Designing an antibody Fv against a DUF1801 domain-containing protein

The target is a DUF1801 domain-containing protein from Bacteroidota: MNQDKEATHFIEKAGEEQREILKLLRNLIAQAVPEAKEQFKWNRPVYGTQKDFSYLQTAKNYVTLGFFNFKKVDDPKRLLEGTGKQMRHIKISKKEDIKAELFSTMLHQAAKQSGN

The starting Fv, numbered sequentially along each chain: VH: EVKLHQSGAELVNPGASVKISCKAPGYNVIGQFLEWVKQRPGHGLEWIGEINPTLDFINYNEKFKDKATFTADTSSNTAYMQLSSLTSDDSAVYYCAKLIGRYWGQGTTVTVSS VL: DIELTQSPSSMYASLGERVTITCKASQDISKVLNWFQQKPGKSPKTLIYHADSLADGVPSRFSGSGSGQDYSLIISSLEFEDMGIYYCLQGSELPYTFGGGTKLELK

Predicted structure:
């Protein structure tokens, strides 16, 4: 996966704890969806194949792993939050909140496009 | 194509330590999520833990937390697992793997002598 | 710990036969399940990841299905090279755990 320059600046400018989480998530997305492209849109890193499937964002006390269409993603542990029509996110406050294989599965599901 | 290459077989005395290496030519192994797995006849496969060395991310299976230690060497782009205080129960084949089970190393046989 | 129960523990099948191997988890694992093949004296080889995605270089006669607690590996038409032991692995919760294996032998 390519590393977008603006996405890199976004990550490096984050507070120390958030930066560590962002780097882990960027790395996980690259492993889970090797064909993904990283872009910087809407003031955040955005990941896509044919369509955008995920994004990274920061809040004051956590990092957000976002999904543009939560209906594609199995979430039996109720990690996805939000009230949007299609968008949901996982809040990650510390490195231990990163569930590498679970998140990899969710990212892979999100990256699959219907009608392929 | 990604191939994980592990260090060779080890014959060691009880109570000693052994250090197993894992690398992939052309890939940044220490900048990836890696898993370590034990395989012993009659005991199946057991997950030892996972590491992302560059990002200081480590999870040990509680069963192995006092047995295994994960490290890495940035200059050689190599991940390591050290097994300490070896007993006959530690005689097994040990694998490194990338993102549980997508890619496997060839395995490292450890034999603890009597 | 999540327990994975594979069935059958061993089986015989004929060339060209459709083979189904199952893996039942003690709780919902959200399709965080991989299937591996291991031939005698060899390292494991991933066949299926994320329950139903075919790994690179794996013949299309292999497929995976399932959700929740119940998962299957299917070989649509058995070939001689498919003999070996098949394992499932869950990564939904730590510690990651493996099934006990299914030994597939030629009839």
């Amino acid at each position: 996966m390519n590393q977008d320059k603006e996405a890199t600046h976004f990550i490096e400018k984050a507070g120390e704890e958030q930066r560590e989480i962002l780097k882990l998530l960027r790395n996980l997305i690259a492993q889970a969806v090797p064909e993904a492209k990283e872009q910087f849109k809407w003031n955040r890193p955005v990941y896509g194949t044919q369509k955008d499937f995920s994004y990274l964002q920061t809040a004051k006390n956590y990092v957000t792993l976002g999904f543009f269409n939560f209906k594609k993603v199995d979430d039996p542990k109720r990690l996805l939050e939000g009230t949007g029509k299609q968008m949901r996110h996982i809040k990650i406050s510390k490195k231990e909140d990163i569930k590498a294989e679970l998140f990899s599965t969710m990212l892979h599901q999100a990256a699959k496009q219907s009608g392929n | 194509e990604v191939k994980l290459h592990q260090s060779g077989a080890e014959l060691v005395n009880p109570g000693a330590s052994v250090k197993i290496s894992c690398k992939a030519p052309g890939y940044n192994v220490i900048g990836q999520f890696l898993e370590w797995v034990k395989q012993r006849p009659g005991h199946g496969l057991e997950w030892i833990g996972e590491i992302n060395p560059t990002l200081d991310f480590i999870n040990y299976n509680e069963k192995f937390k006092d047995k295994a230690t994960f490290t890495a060497d940035t200059s050689s782009n190599t991940a390591y697992m050290q097994l300490s205080s070896l007993t006959s129960d530690d005689s097994a084949v040990y694998y490194c793997a990338k993102l549980i089970g997508r890619y496997w190393g060839q395995g490292t046989t450890v034999t603890v002598s009597s | 710990d999540i327990e994975l129960t594979q069935s059958p523990s061993s089986m015989y099948a004929s060339l060209g036969e459709r083979v189904t191997i199952t893996c039942k988890a003690s709780q919902d694992i959200s399709k965080v399940l991989n299937w591996f093949q291991q031939k005698p004296g060899k390292s494991p080889k991933t066949l299926i990841y994320h329950a139903d995605s075919l790994a690179d270089g794996v013949p299309s006669r292999f497929s995976g299905s399932g959700s929740g607690q119940d998962y299957s590996l299917i070989i649509s038409s058995l070939e001689f090279e498919d003999m070996g032991i098949y394992y499932c692995l869950q990564g939904s919760e730590l510690p990651y755990t493996f099934g006990g294996g299914t030994k597939l032998e030629l009839k």

All structures and outcomes here are computational predictions, not assay results.

1. Problem: What does heavy-chain N52F do in CDR-H2? Solution: It is predicted to strengthen binding greatly and becomes the running best. The asparagine lies against target Leu24 and hydrogen-bonds to target Asn27, whereas the phenylalanine rests on both. Neighbouring heavy-chain Leu55 and Phe57 gain contacts with target Lys95 and Ile98, respectively. Covering this partly nonpolar helix face probably outweighs the hydrogen bonds lost here and in CDR-H1.

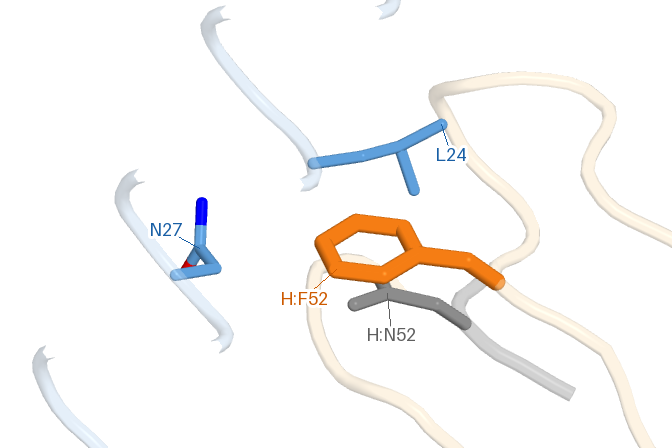
Heavy-chain N52F, with the old side chain gray, the new one orange, and target Leu24 and Asn27 blue. Only one of the repeated predictions is pictured each time, with dashes for its possible hydrogen bonds; a bond that most other predictions lack is treated as absent in the text.

2. Problem: How does light-chain G91S/Y96F fare in CDR-L3? Solution: It scores far below the running best. The serine presses on target Glu101, which glycine only grazes, and the ring at 96 stays against that glutamate without its hydroxyl. Light-chain His50 loses contacts with target Ser104 and Thr105. Crowding Glu101 or removing a polar partner could each be responsible.

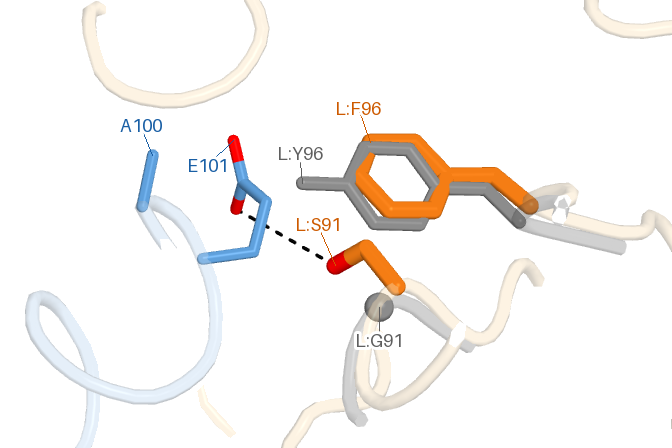
Light-chain G91S/Y96F beside target Ala100 and Glu101.

3. Problem: What follows from heavy-chain L55K in CDR-H2? Solution: It is predicted to destabilize the complex severely and is dropped. The leucine lies against target Lys23 and Leu24, with a backbone hydrogen bond to Lys95. The variant cannot be placed reliably, but a positive charge on a nonpolar patch flanked by lysines is a plausible cause.

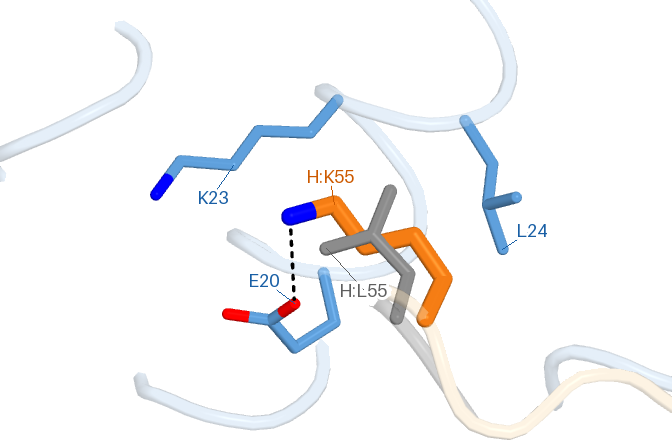
Heavy-chain L55K with target Glu20, Lys23 and Leu24.

4. Problem: What happens when heavy-chain Q32N joins light-chain V32T, each in its chain's first CDR? Solution: The pair scores above the running best and replaces it. The asparagine keeps glutamine's hydrogen bond to target Gln31 and adds one to Asn27. The threonine gives up valine's contact with target Leu102 but hydrogen-bonds to Thr105. Both short polar groups seem suited to their polar neighbours, though neither can be credited alone.

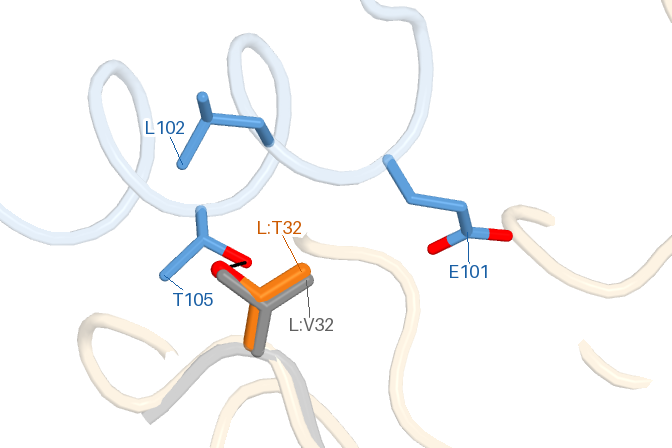
Light-chain V32T among target Glu101, Leu102 and Thr105.

5. Problem: Where does light-chain T32I/G91N land? Solution: It scores far below the running best. Isoleucine cannot make threonine's hydrogen bond to target Thr105, and asparagine adds bulk where the glycine backbone bonds to that of target Leu102. Either might matter, but the new contacts are too uncertain to say.

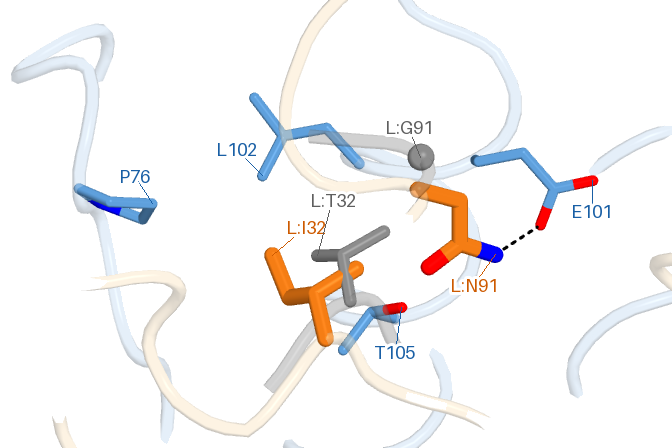
Light-chain T32I/G91N with target Pro76, Glu101, Leu102 and Thr105.

6. Problem: What about heavy-chain F57R/I100F, spanning CDR-H2 and CDR-H3? Solution: It is predicted to weaken binding sharply and is discarded. Heavy-chain Phe57 covers target Leu24, Lys95 and Ile98, while heavy-chain Ile100 fits against target Gln31, Ala100 and Glu101. No dependable structure emerges for the variant. Arginine may be repelled by Lys95, or the new ring may be too large.

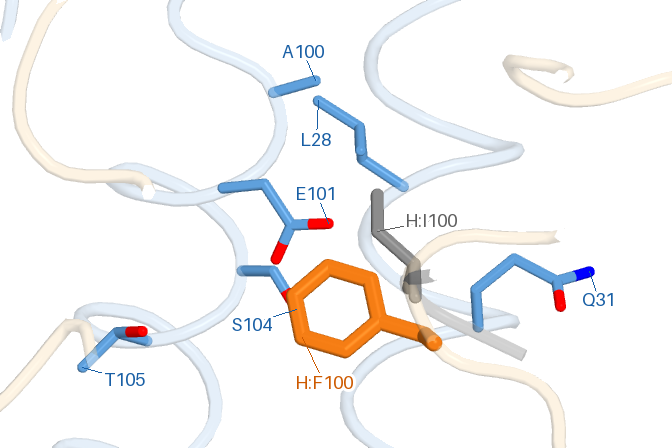
Heavy-chain I100F, laid onto the earlier design's pose, near target Leu28, Gln31, Ala100 and Glu101.

7. Problem: How does the complex respond to light-chain D28E/Y96K? Solution: The pair is predicted to stabilize the complex and is carried forward. In CDR-L1, the longer glutamate keeps aspartate's contact with target Pro76 and also reaches Lys77. In CDR-L3, lysine replaces tyrosine's packing and hydrogen bond at target Glu101 with a salt bridge. Complementary charge may help at both sites, but their shares are unknown.

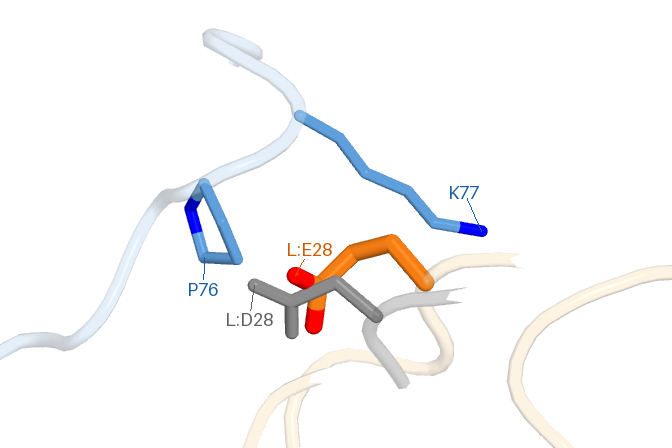
Light-chain D28E beside target Pro76 and Lys77.

8. Problem: What is the effect of heavy-chain F33V/R102I? Solution: It scores below the running best. In CDR-H1, phenylalanine spans target Leu24, Leu28 and Ala100, while valine merely brushes Leu24. In CDR-H3, isoleucine forfeits arginine's salt bridge to target Glu101 and makes no lasting contact. Either loss could explain the decline.

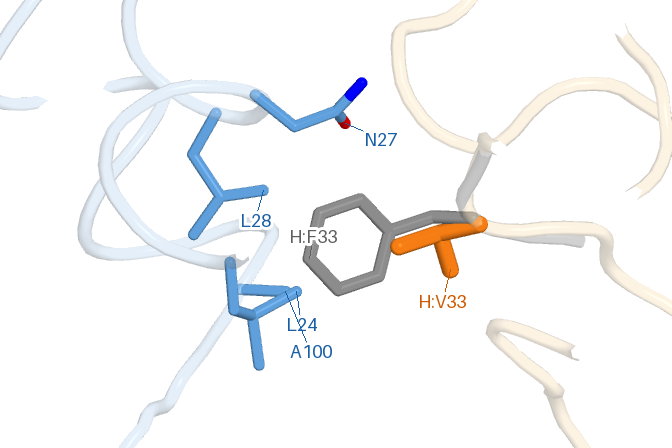
Heavy-chain F33V with target Leu24, Asn27, Leu28 and Ala100.

9. Problem: What comes of light-chain I29F in CDR-L1? Solution: Predicted binding is about the same, so the running best stays. Isoleucine skims target Lys77, and phenylalanine only skims Asp74 and Pro76. Nearby hydrogen bonds rearrange, but this side chain seems too peripheral to matter much.

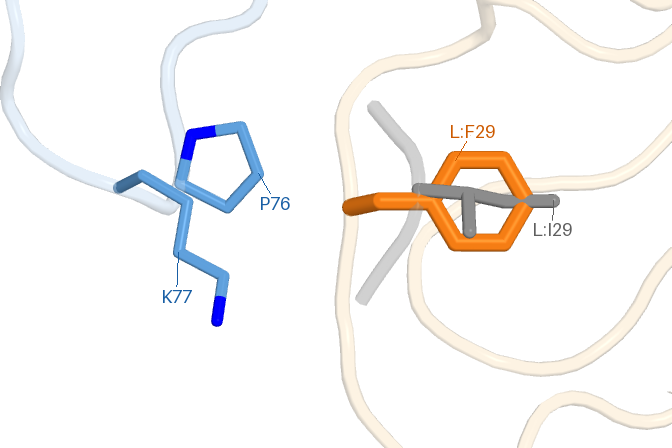
Light-chain I29F near target Pro76 and Lys77.

10. Problem: How does light-chain E93W in CDR-L3 compare? Solution: It scores about level with the running best and is not kept. A salt bridge to target Lys77 gives way to tryptophan lying against the same lysine, and light-chain Ser92 gains a backbone hydrogen bond to it. These contacts apparently offset the lost charge pair.

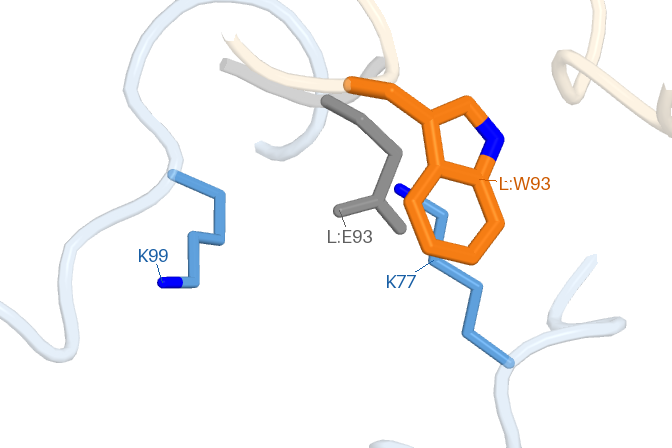
Light-chain E93W with target Lys77 and Lys99.

11. Problem: What does heavy-chain N32T/L55F bring? Solution: It is predicted to destabilize the complex greatly and is dropped. Threonine retains the hydrogen bond to target Gln31 but loses the one to Asn27. Phenylalanine meets target Glu20, Lys23, Leu24 and Lys95 just as leucine does. The lost bond or the added bulk may contribute, though the contacts do not fully explain so large a fall.

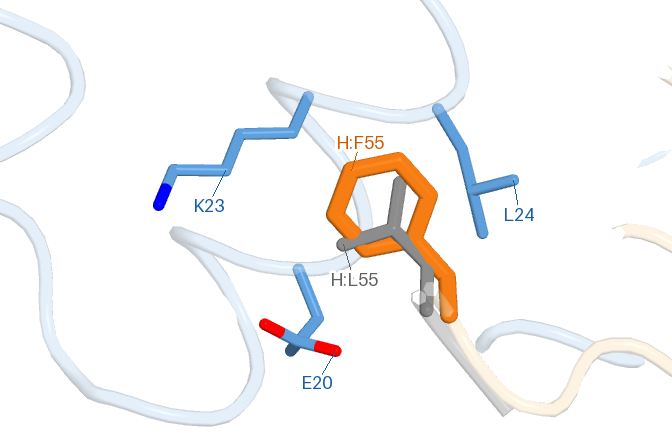
Heavy-chain L55F beside target Glu20, Lys23 and Leu24.

12. Problem: How does light-chain S53N play out in CDR-L2? Solution: Predicted stability is essentially unchanged, and serine stays. Serine hydrogen-bonds to target His108, whereas asparagine leans on that histidine and bonds to target Lys112. One polar contact seems to substitute for another.

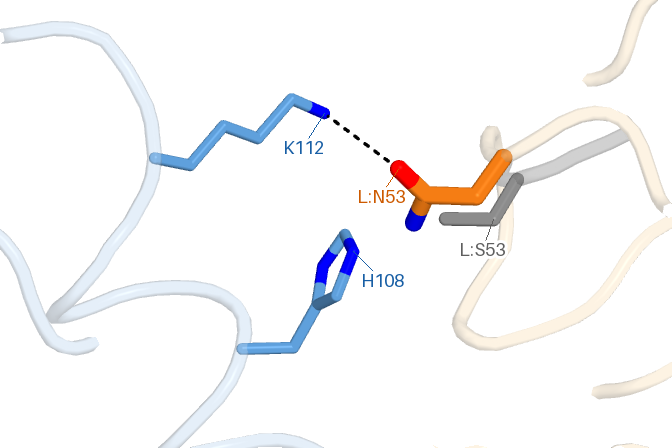
Light-chain S53N with target His108 and Lys112.

13. Problem: And light-chain H50L, in the same loop? Solution: It roughly ties the running best, which is retained. Leucine still touches target Ser104, Thr105 and His108 but lacks histidine's hydrogen bond to Ser104. Covering this surface may matter more than that bond.

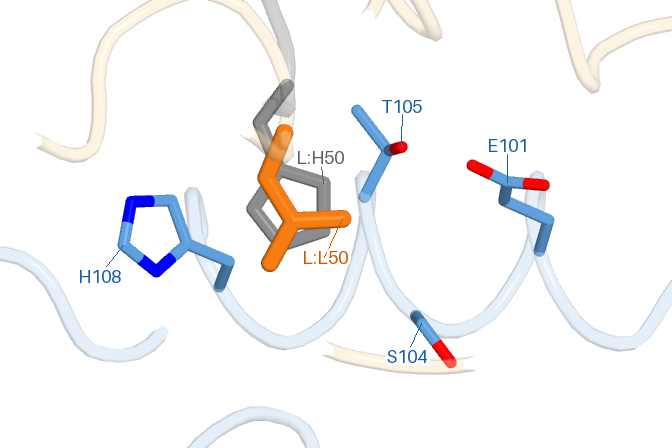
Light-chain H50L near target Glu101, Ser104, Thr105 and His108.

14. Problem: What results from heavy-chain L99F in CDR-H3? Solution: Predicted binding hardly moves, and the mutation is left out. The ring keeps leucine's contact with target Glu101 and adds Ala100, while heavy-chain Ile100 loses touch with target Leu28. The gain and loss may cancel.

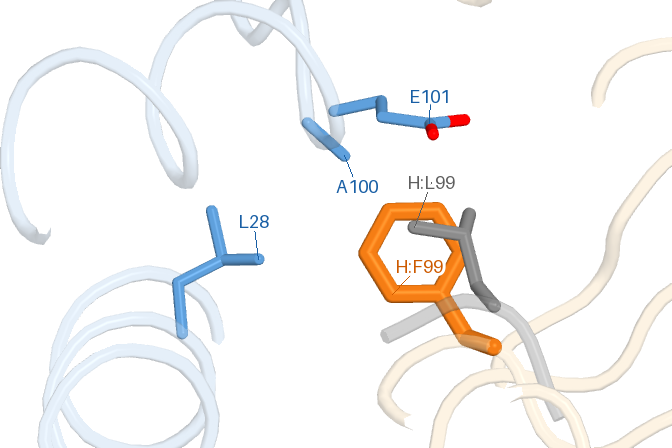
Heavy-chain L99F with target Leu28, Ala100 and Glu101.

15. Problem: Where does light-chain L33S/G91A stand? Solution: It scores about even with the running best and is not adopted. Neither side chain at 33 steadily contacts the target. Alanine settles against target Glu101, which glycine scarcely reaches, and other contacts shift both ways. A methyl group at 91 appears tolerable, at least in this pairing.

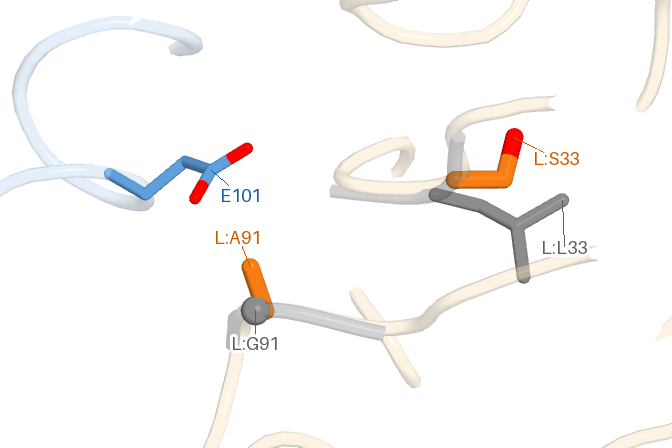
Light-chain L33S/G91A with target Glu101.

The overall best is the design from step 7, which carries heavy-chain Q32N/N52F and light-chain D28E/V32T/Y96K and scores far above the start. Its sequence: VH: EVKLHQSGAELVNPGASVKISCKAPGYNVIGNFLEWVKQRPGHGLEWIGEIFPTLDFINYNEKFKDKATFTADTSSNTAYMQLSSLTSDDSAVYYCAKLIGRYWGQGTTVTVSS VL: DIELTQSPSSMYASLGERVTITCKASQEISKTLNWFQQKPGKSPKTLIYHADSLADGVPSRFSGSGSGQDYSLIISSLEFEDMGIYYCLQGSELPKTFGGGTKLELK

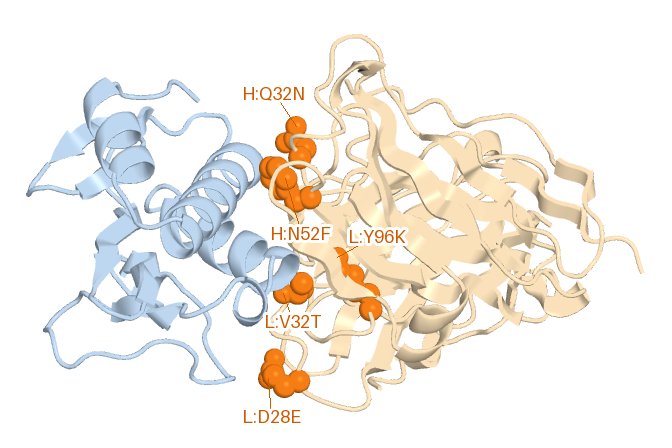
The final complex, with the target pale blue, the binder pale orange and side chains that differ from the start as orange spheres.

What, then, does this target want? The predictions favor nonpolar cover around target Leu24 and Leu28, supplied by heavy-chain Phe33, Phe52, Leu55, Phe57 and Ile100. Phe52 is the only gain traced to a single mutation. Beside that patch, they favor heavy-chain Asn32 bonding to target Asn27 and Gln31, and on the neighbouring helix, light-chain Thr32 bonding to target Thr105. They also favor positive partners for target Glu101, namely heavy-chain Arg102 and light-chain Lys96, and an acidic light-chain Glu28 near target Lys77.

Light-chain positions 29, 50, 53 and 93 and heavy-chain position 99 accept the substitutions tried, with no clear predicted gain. The predictions argue most directly against lysine at heavy-chain 55. On the less certain evidence of paired mutations, they also favor keeping light-chain 91 as small as glycine or alanine, and avoiding changes that shrink, charge or crowd the nonpolar cluster or strip target Glu101 of its polar partners.